Engineer: The target is a coenzyme Q-binding protein COQ10 START domain-containing protein from Sordariales.

Target sequence: MVHISSEIEINRPPADVRAVVLDFPNWPQWLKTGLLLRPLDTTKPGTALRRGDKLHSDFEGIVVKPVVVENTPATFQWRGSFHGLIKGHHSVFFKDSEKTLGGTTLVHSEEVKGVLAFMFRKKAKQGKVTQEAIRGFNRDLKARAEAL

Starting nanobody: EVQLLESGGGEVQPGGSLRLSCAASGFTSDNDILSWYRQAPGKQREWVSTILPDANGYYAESVKGRFTISRDNAKNTLYLQMSSLRAEDTAVYYCAKISLYPKPTIGGLAIIIYWGQGTLVTVKP

The predicted pose of the binder on its target:
Amino acid sequence: MVHISSEIEINRPPADVRAVVLDFPNWPQWLKTGLLLRPLDTTKPGTALRRGDKLHSDFEGIVVKPVVVENTPATFQWRGSFHGLIKGHHSVFFKDSEKTLGGTTLVHSEEVKGVLAFMFRKKAKQGKVTQEAIRGFNRDLKARAEAL
Amino acid sequence: EVQLLESGGGEVQPGGSLRLSCAASGFTSDNDILSWYRQAPGKQREWVSTILPDANGYYAESVKGRFTISRDNAKNTLYLQMSSLRAEDTAVYYCAKISLYPKPTIGGLAIIIYWGQGTLVTVKP
Repeated sequence: MVHISSEIEINRPPADVRAVVLDFPNWPQWLKTGLLLRPLDTTKPGTALRRGDKLHSDFEGIVVKPVVVENTPATFQWRGSFHGLIKGHHSVFFKDSEKTLGGTTLVHSEEVKGVLAFMFRKKAKQGKVTQEAIRGFNRDLKARAEAL
Repeated sequence: EVQLLESGGGEVQPGGSLRLSCAASGFTSDNDILSWYRQAPGKQREWVSTILPDANGYYAESVKGRFTISRDNAKNTLYLQMSSLRAEDTAVYYCAKISLYPKPTIGGLAIIIYWGQGTLVTVKP
């Protein structure tokens, strides 16, 4: 198992930060990577997602359909399986900040399992790429949330 | 472009053996991650085995101890030695080259698979 994690302080309450994350149709307005995410069931808003619901994830035409693991005021998690080689467990935690009064400590992590999980180690190419993607997401989310 | 061509399939009795080969060309190298997958009639394609550049092989639980993956880099060829074959092993077997998508992604990993055409293995009842 490989664990990749990053934190960022956001000067907005956890509920506000979570609302930005779950507002999937507006991700293209602030998320620079171009990743698209939505509920597979097009009639569901992000706030109605529950454990077991499927998502549609699209990055540069590469489509995967992860499964929601948890969606609470403190936590949004999903998991995916990739051709039997890798399983990913992706987590976003919206914590009350002890450093930023009234703010959020956002903890963003990925756990990687499977026969190719070793390629995601901290010093490996894919580990570095994943770490930077998580950090970039955190920075973009902070900028968006604080501008609202 | 990657080209993968499987051979060695055929009919065999339970308990028998076959060796599958996959001739690889194009974007292949000693550093490639190579795999075998299989698809039985009416089922989804499933992972069978993967060999890493250092020649370490990994196997699905259903084939451990019966199948051996290997590669010959001088011939640019991937092999799957199958023994103790069972009716459940009947499938079209596919050679595959595995690439991880090099750009940052959030919410999942991207794996790109280059598939061969497949070779049929039939284990008679």

Analyst: The structures and binding outcomes here are all computed predictions rather than measurements.

Engineer: The starting nanobody is our template, and the first trial is Y101E/T105V in CDR3. Both original residues touch target Phe59, and Tyr101 also meets Ile62 and hydrogen-bonds to Glu60. What happens?

Analyst: Predicted affinity holds steady. Glu101 only grazes target Gln126, and Val105 brushes Leu35 and Ala133. Binder Pro102 and Pro104 pick up target Val129 and Phe59, respectively, which may offset the losses. The template stays.

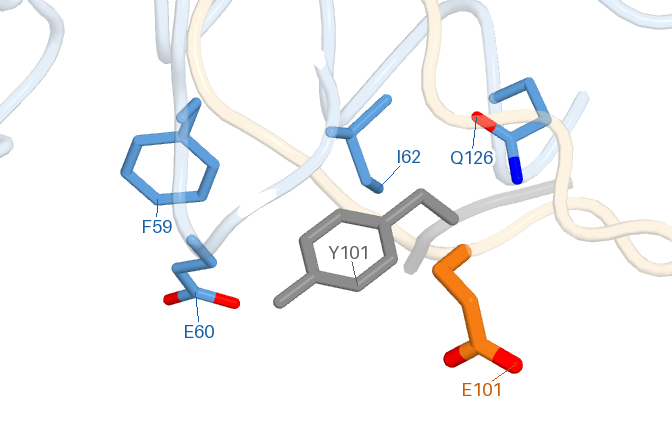
Y101E near target Phe59, Glu60 and Ile62, with the old side chain gray, the new one orange and target residues blue. Only one of the repeated predictions is pictured each time, with dashes for its possible hydrogen bonds; some don't hold up in repeat predictions, and the text doesn't count them.

Engineer: What about I106R/I113A? In CDR3, Ile106 lies against target Leu35, His108, Ala133 and Phe137, and Ile113 against His83.

Analyst: The calculation disfavors the pair, so it is dropped. The variant cannot be placed reliably, leaving its contacts unknown. Burying a charged arginine in largely hydrophobic surroundings is a plausible cost.

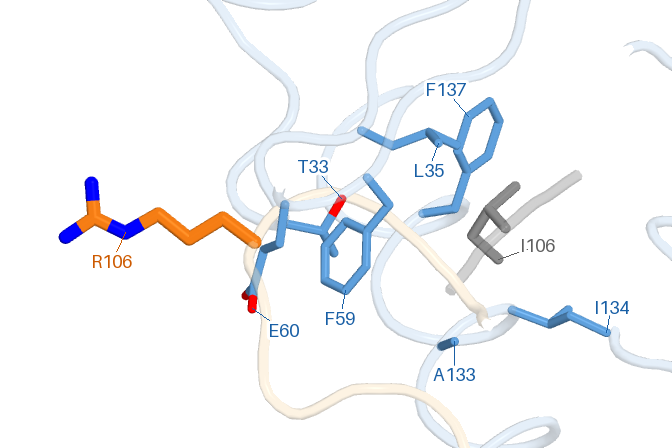
I106R laid onto the template's pose, near target Leu35, Ala133 and Phe137.

Engineer: And L100I, where the CDR3 leucine touches target Met119, Phe120 and Gln126?

Analyst: The predicted effect is neutral, and leucine stays. Isoleucine loses target Phe120 but keeps Met119 and Gln126, so a similar hydrophobic shape seems sufficient.

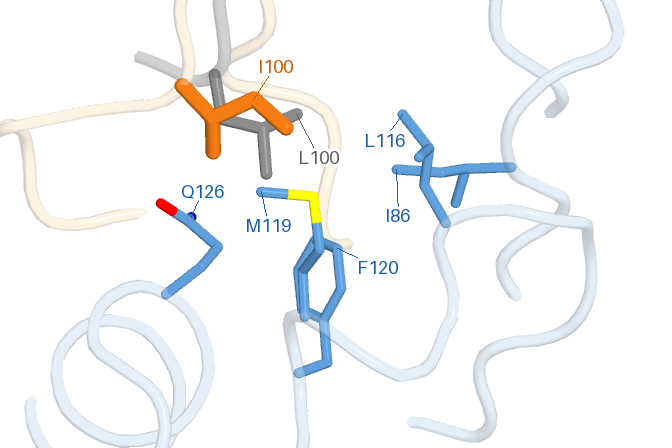
L100I beside target Met119, Phe120 and Gln126.

Engineer: How does K103R/I111F fare? In CDR3, Lys103 touches target Phe59 and forms a salt bridge with Glu60, while Ile111 meets Phe82 and Ile86.

Analyst: The modelled interaction is about as strong as before, so neither is kept. Arg103 trades the salt bridge for hydrogen bonds to target Ser57 and the Ile62 backbone, perhaps an even exchange. Phe111 retains isoleucine's partners.

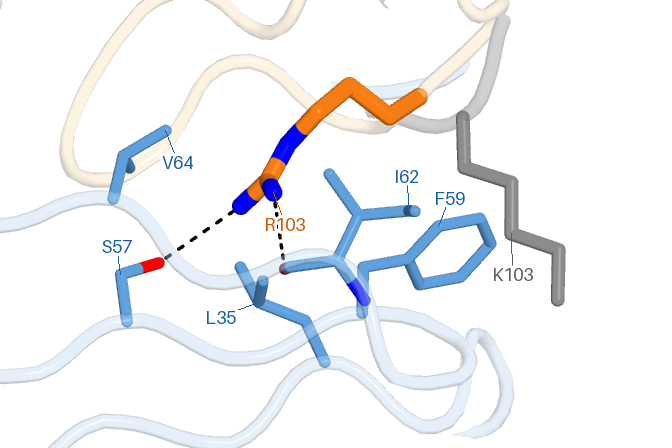
K103R near target Ser57, Phe59 and Ile62, with the old binder laid onto the new pose.

Engineer: Next is L52M/Y101K/T105M. Leu52 in CDR2 touches target Phe118, while Tyr101 and Thr105 share target Phe59.

Analyst: Predicted affinity hardly moves, and the template stands. Met52 keeps target Phe118, and Lys101 merely skims Gln126. The longer Met105 reaches target Glu110, Phe120 and Thr130, possibly compensating for the lost tyrosine contacts.

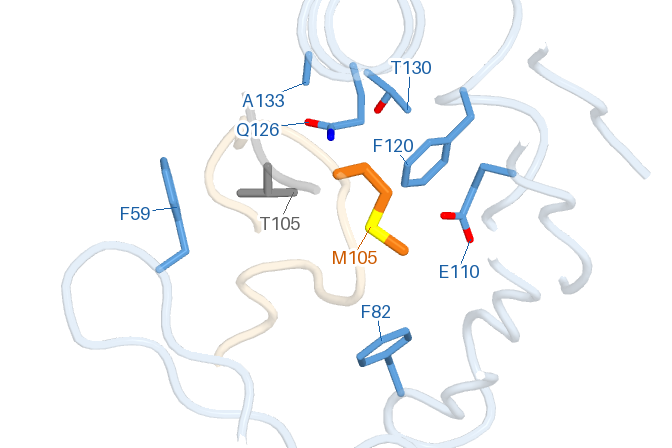
T105M among target Phe59, Glu110, Phe120 and Thr130.

Engineer: What does I111L do, given that isoleucine's contacts with target Phe82 and Ile86?

Analyst: The calculation has no preference, so it is not adopted. Leucine keeps both partners and adds target Leu85. This hydrophobic patch apparently accepts either branching pattern.

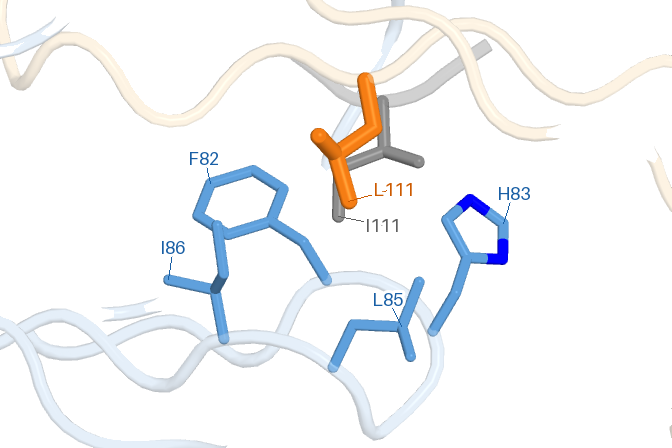
I111L beside target Phe82, Leu85 and Ile86.

Engineer: Consider G107Y/A110G/I113M in CDR3. The Gly107 backbone hydrogen-bonds to target Trp78, Ala110 touches Ile62, and Ile113 touches His83.

Analyst: Predicted binding is essentially unchanged, as is the template. Tyr107 nestles against target Leu35, Trp78, His90 and Phe137, Gly110 scarcely reaches Ile62, and Met113 keeps His83. Added aromatic packing may balance the lost hydrogen bond and methyl group.

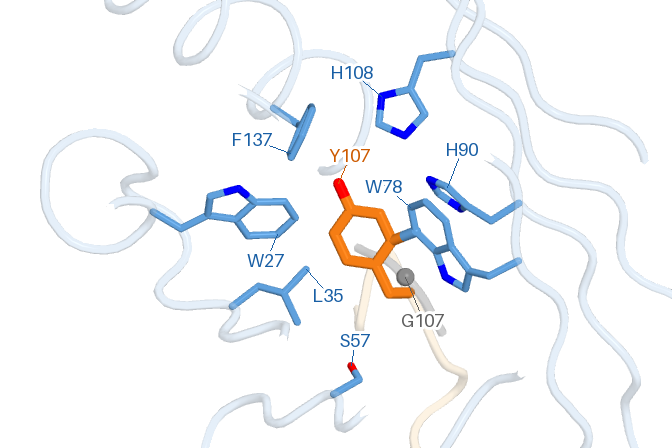
G107Y among target Leu35, Trp78, His90 and Phe137.

Engineer: And I113L alone, at that contact with target His83?

Analyst: The predicted effect is negligible, so the template remains. Leucine still meets target His83, which suggests the contact does not need isoleucine's exact shape.

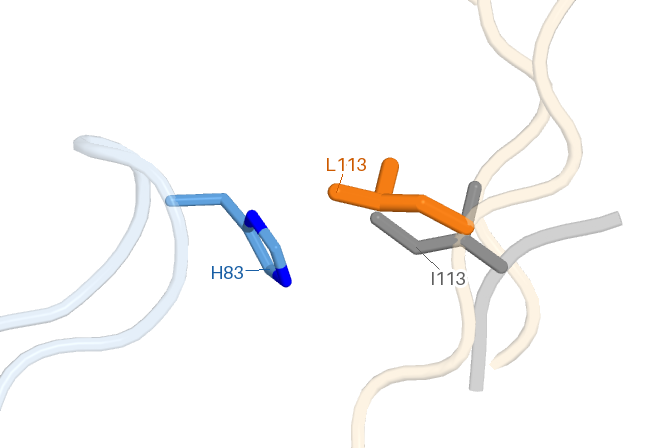
I113L beside target His83.

Engineer: Then comes G107A/G108V/I113A. Gly107 has its backbone bond to target Trp78, Gly108 grazes Phe82, and Ile113 rests on His83.

Analyst: Predicted affinity increases, and this becomes the template. Ala107 touches target Val112 and Phe120, and its backbone hydrogen-bonds to Glu110. Val108 lightly brushes the target strands around Gly80 and Ile86. Ala113 meets target Phe82, while binder Trp115 takes up His83. Replacing glycines may stiffen the loop, but no mutation can be credited individually.

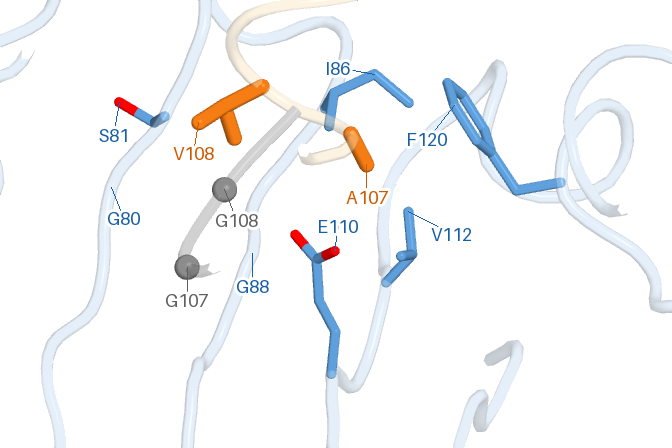
G107A/G108V near target Ile86, Glu110, Val112 and Phe120, with the old binder laid onto the new pose.

Engineer: From there, what about A107N/I111F? Ala107 contacts target Glu110, Val112 and Phe120, and Ile111 contacts Phe82 and Ile86.

Analyst: The modelled interaction gets much stronger, and both mutations join the template. The pose shifts, with Asn107 touching target Leu37 and hydrogen-bonding to Ser57. Phe111 keeps its partners and adds target Ile62, through packing and a backbone-to-backbone hydrogen bond. Binder Trp47 and Thr50 now meet target His83 and Leu85, respectively. I111F brought no gain alongside K103R, so any benefit from it probably depends on the surrounding loop.

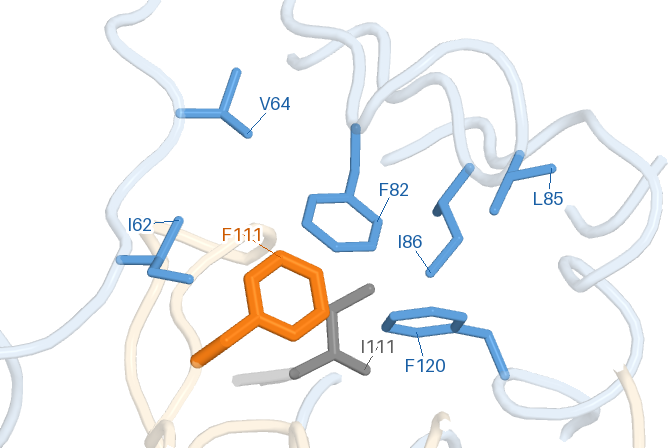
I111F among target Ile62, Phe82 and Ile86.

Engineer: How about L100Y/P104W/N107Y? Leu100 touches target Met119, Phe120 and Gln126, Pro104 touches Glu132 and Ala133, and Asn107 engages Leu37 and Ser57.

Analyst: The calculation strongly disfavors it, and the template is retained. In a shifted pose, Tyr100 loses target Phe120, Trp104 moves to Phe59 and Ile62, and Tyr107 sits against Leu35, Trp78, His90 and Phe137. Tyr107 was tolerated earlier, so the cost may lie in losing asparagine's hydrogen bond or in the other bulky replacements.

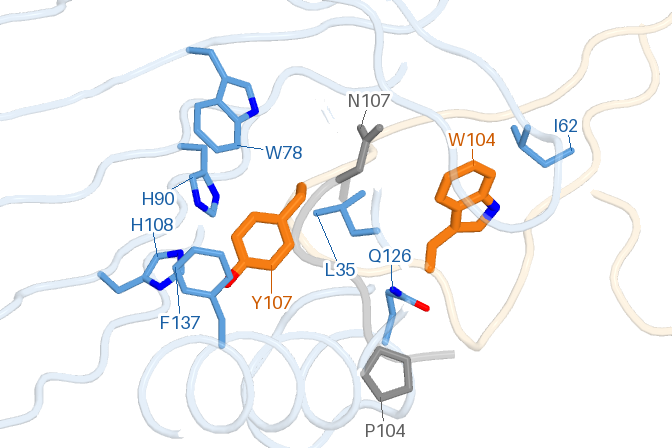
P104W/N107Y near target Leu35, Ile62, Trp78 and Phe137.

Engineer: Next is Y58F/T105R/L109Q. Tyr58 in CDR2 touches target Leu85 and Val115, and Thr105 hydrogen-bonds to the target Leu35 backbone. Leu109 pairs backbones with target Val64 and touches Gly80, Ser81 and Ile86.

Analyst: Predicted affinity decreases sharply, so these are discarded. The nanobody sits differently: Arg105 forms a salt bridge with target Glu60, while Phe58 and Gln109 only graze Val115 and Gln126, respectively. Polar glutamine may suit leucine's hydrophobic site poorly, though the trial does not separate the causes.

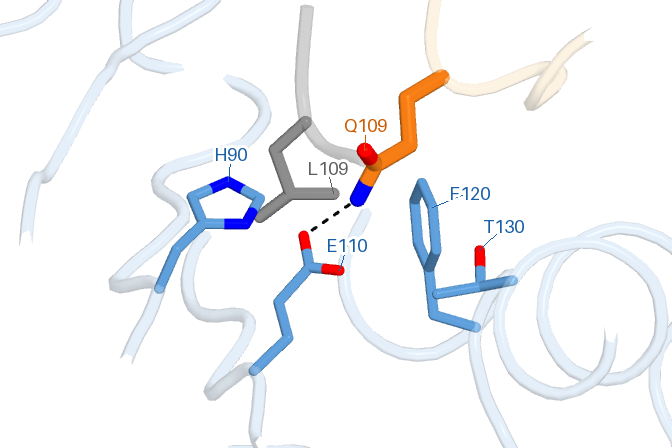
L109Q near target His90, Glu110, Phe120 and Thr130, with the old binder laid onto the new pose.

Engineer: And Y58L/I106R/A110I? Tyr58 lies on target Leu85 and Val115, Ile106 among Trp27, Trp78, His90, Ala133 and Phe137, and Ala110 on Phe59.

Analyst: The predicted effect is strongly negative, and none is kept. In a different pose, Arg106 forms a salt bridge with target Glu60, Leu58 skims Val115, and Ile110 touches Ile62. Both trials containing I106R lose ground, suggesting that the aromatic pocket suits a hydrophobic residue, although neither isolates it.

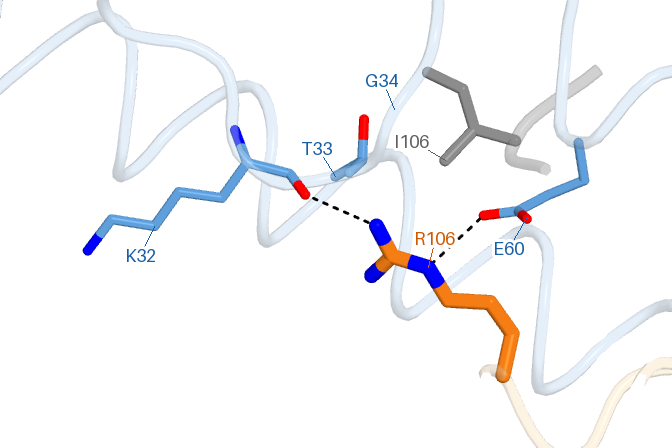
I106R near target Thr33, Gly34 and Glu60, with the old binder laid onto the new pose.

Engineer: What does L52T do? This CDR2 leucine now touches target Val115 and Leu116.

Analyst: It is favored by the calculation and enters the template. Thr52 keeps only target Leu116, so the contacts do not explain the gain. A smaller, more polar residue might sit more comfortably beside this target loop.

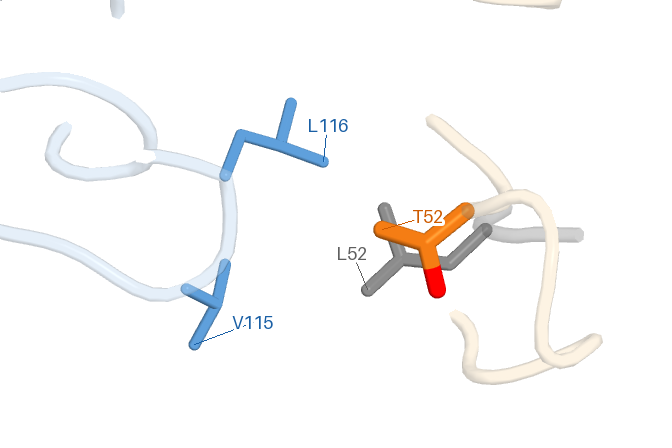
L52T beside target Val115 and Leu116.

Engineer: And N107A? Asn107 currently touches target Leu37 and Pro66 and hydrogen-bonds to Ser57.

Analyst: The modelled interaction gets weaker, so asparagine stays. The pose shifts, and Ala107 returns to target Glu110, Val112 and Phe120. Binder Trp47, Thr50 and Thr52 lose target His83, Leu85 and Leu116, respectively. This single mutation suggests that asparagine's amide helps hold the whole arrangement.

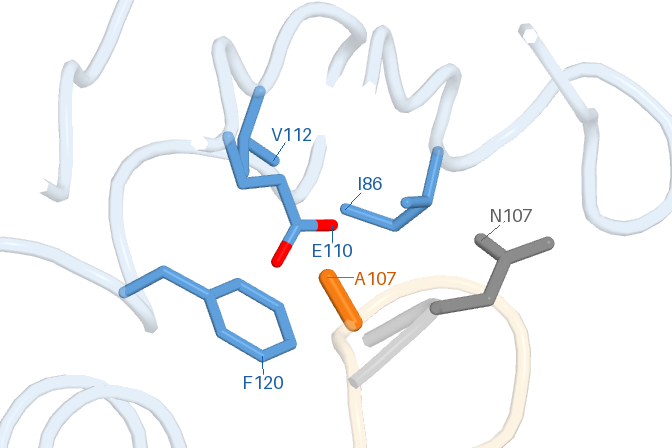
N107A near target Glu110, Val112 and Phe120, with the old binder laid onto the new pose.

Engineer: Which design comes out best overall?

Analyst: The one carrying L52T/G107N/G108V/I111F/I113A, with a confidently modelled interface and predicted binding far stronger than at the start.

Final sequence: EVQLLESGGGEVQPGGSLRLSCAASGFTSDNDILSWYRQAPGKQREWVSTITPDANGYYAESVKGRFTISRDNAKNTLYLQMSSLRAEDTAVYYCAKISLYPKPTINVLAFIAYWGQGTLVTVKP

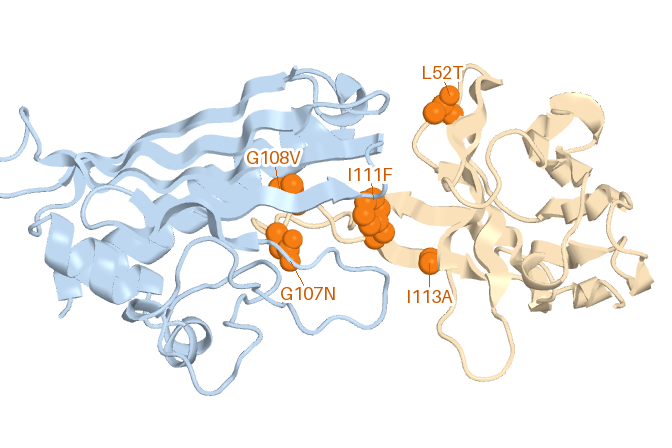
The final complex, with the target pale blue, the binder pale orange and side chains that differ from the start as orange spheres.

Engineer: So what does this target want from a binder?

Analyst: The predictions favor a largely hydrophobic CDR3 with well-placed hydrogen bonds. Ile106 fills the pocket around target Trp27, Trp78 and Phe137, while Asn107 offers an amide to target Ser57. Leu109 and Phe111 pack against target Ile86 and pair backbones with Val64 and Ile62, respectively. An aliphatic residue at binder position 100 covers target Met119. Val108 and a small Ala113 belong to this arrangement, though their separate contributions are unknown. In CDR2, threonine is preferred to leucine at 52, and Tyr58 covers target Leu85 and Val115.

The predictions disfavor trimming Asn107 to alanine. They also disfavor combinations that put large aromatics at binder positions 100, 104 and 107, or that place arginine at 105 or 106 or glutamine at 109, even when a new salt bridge forms.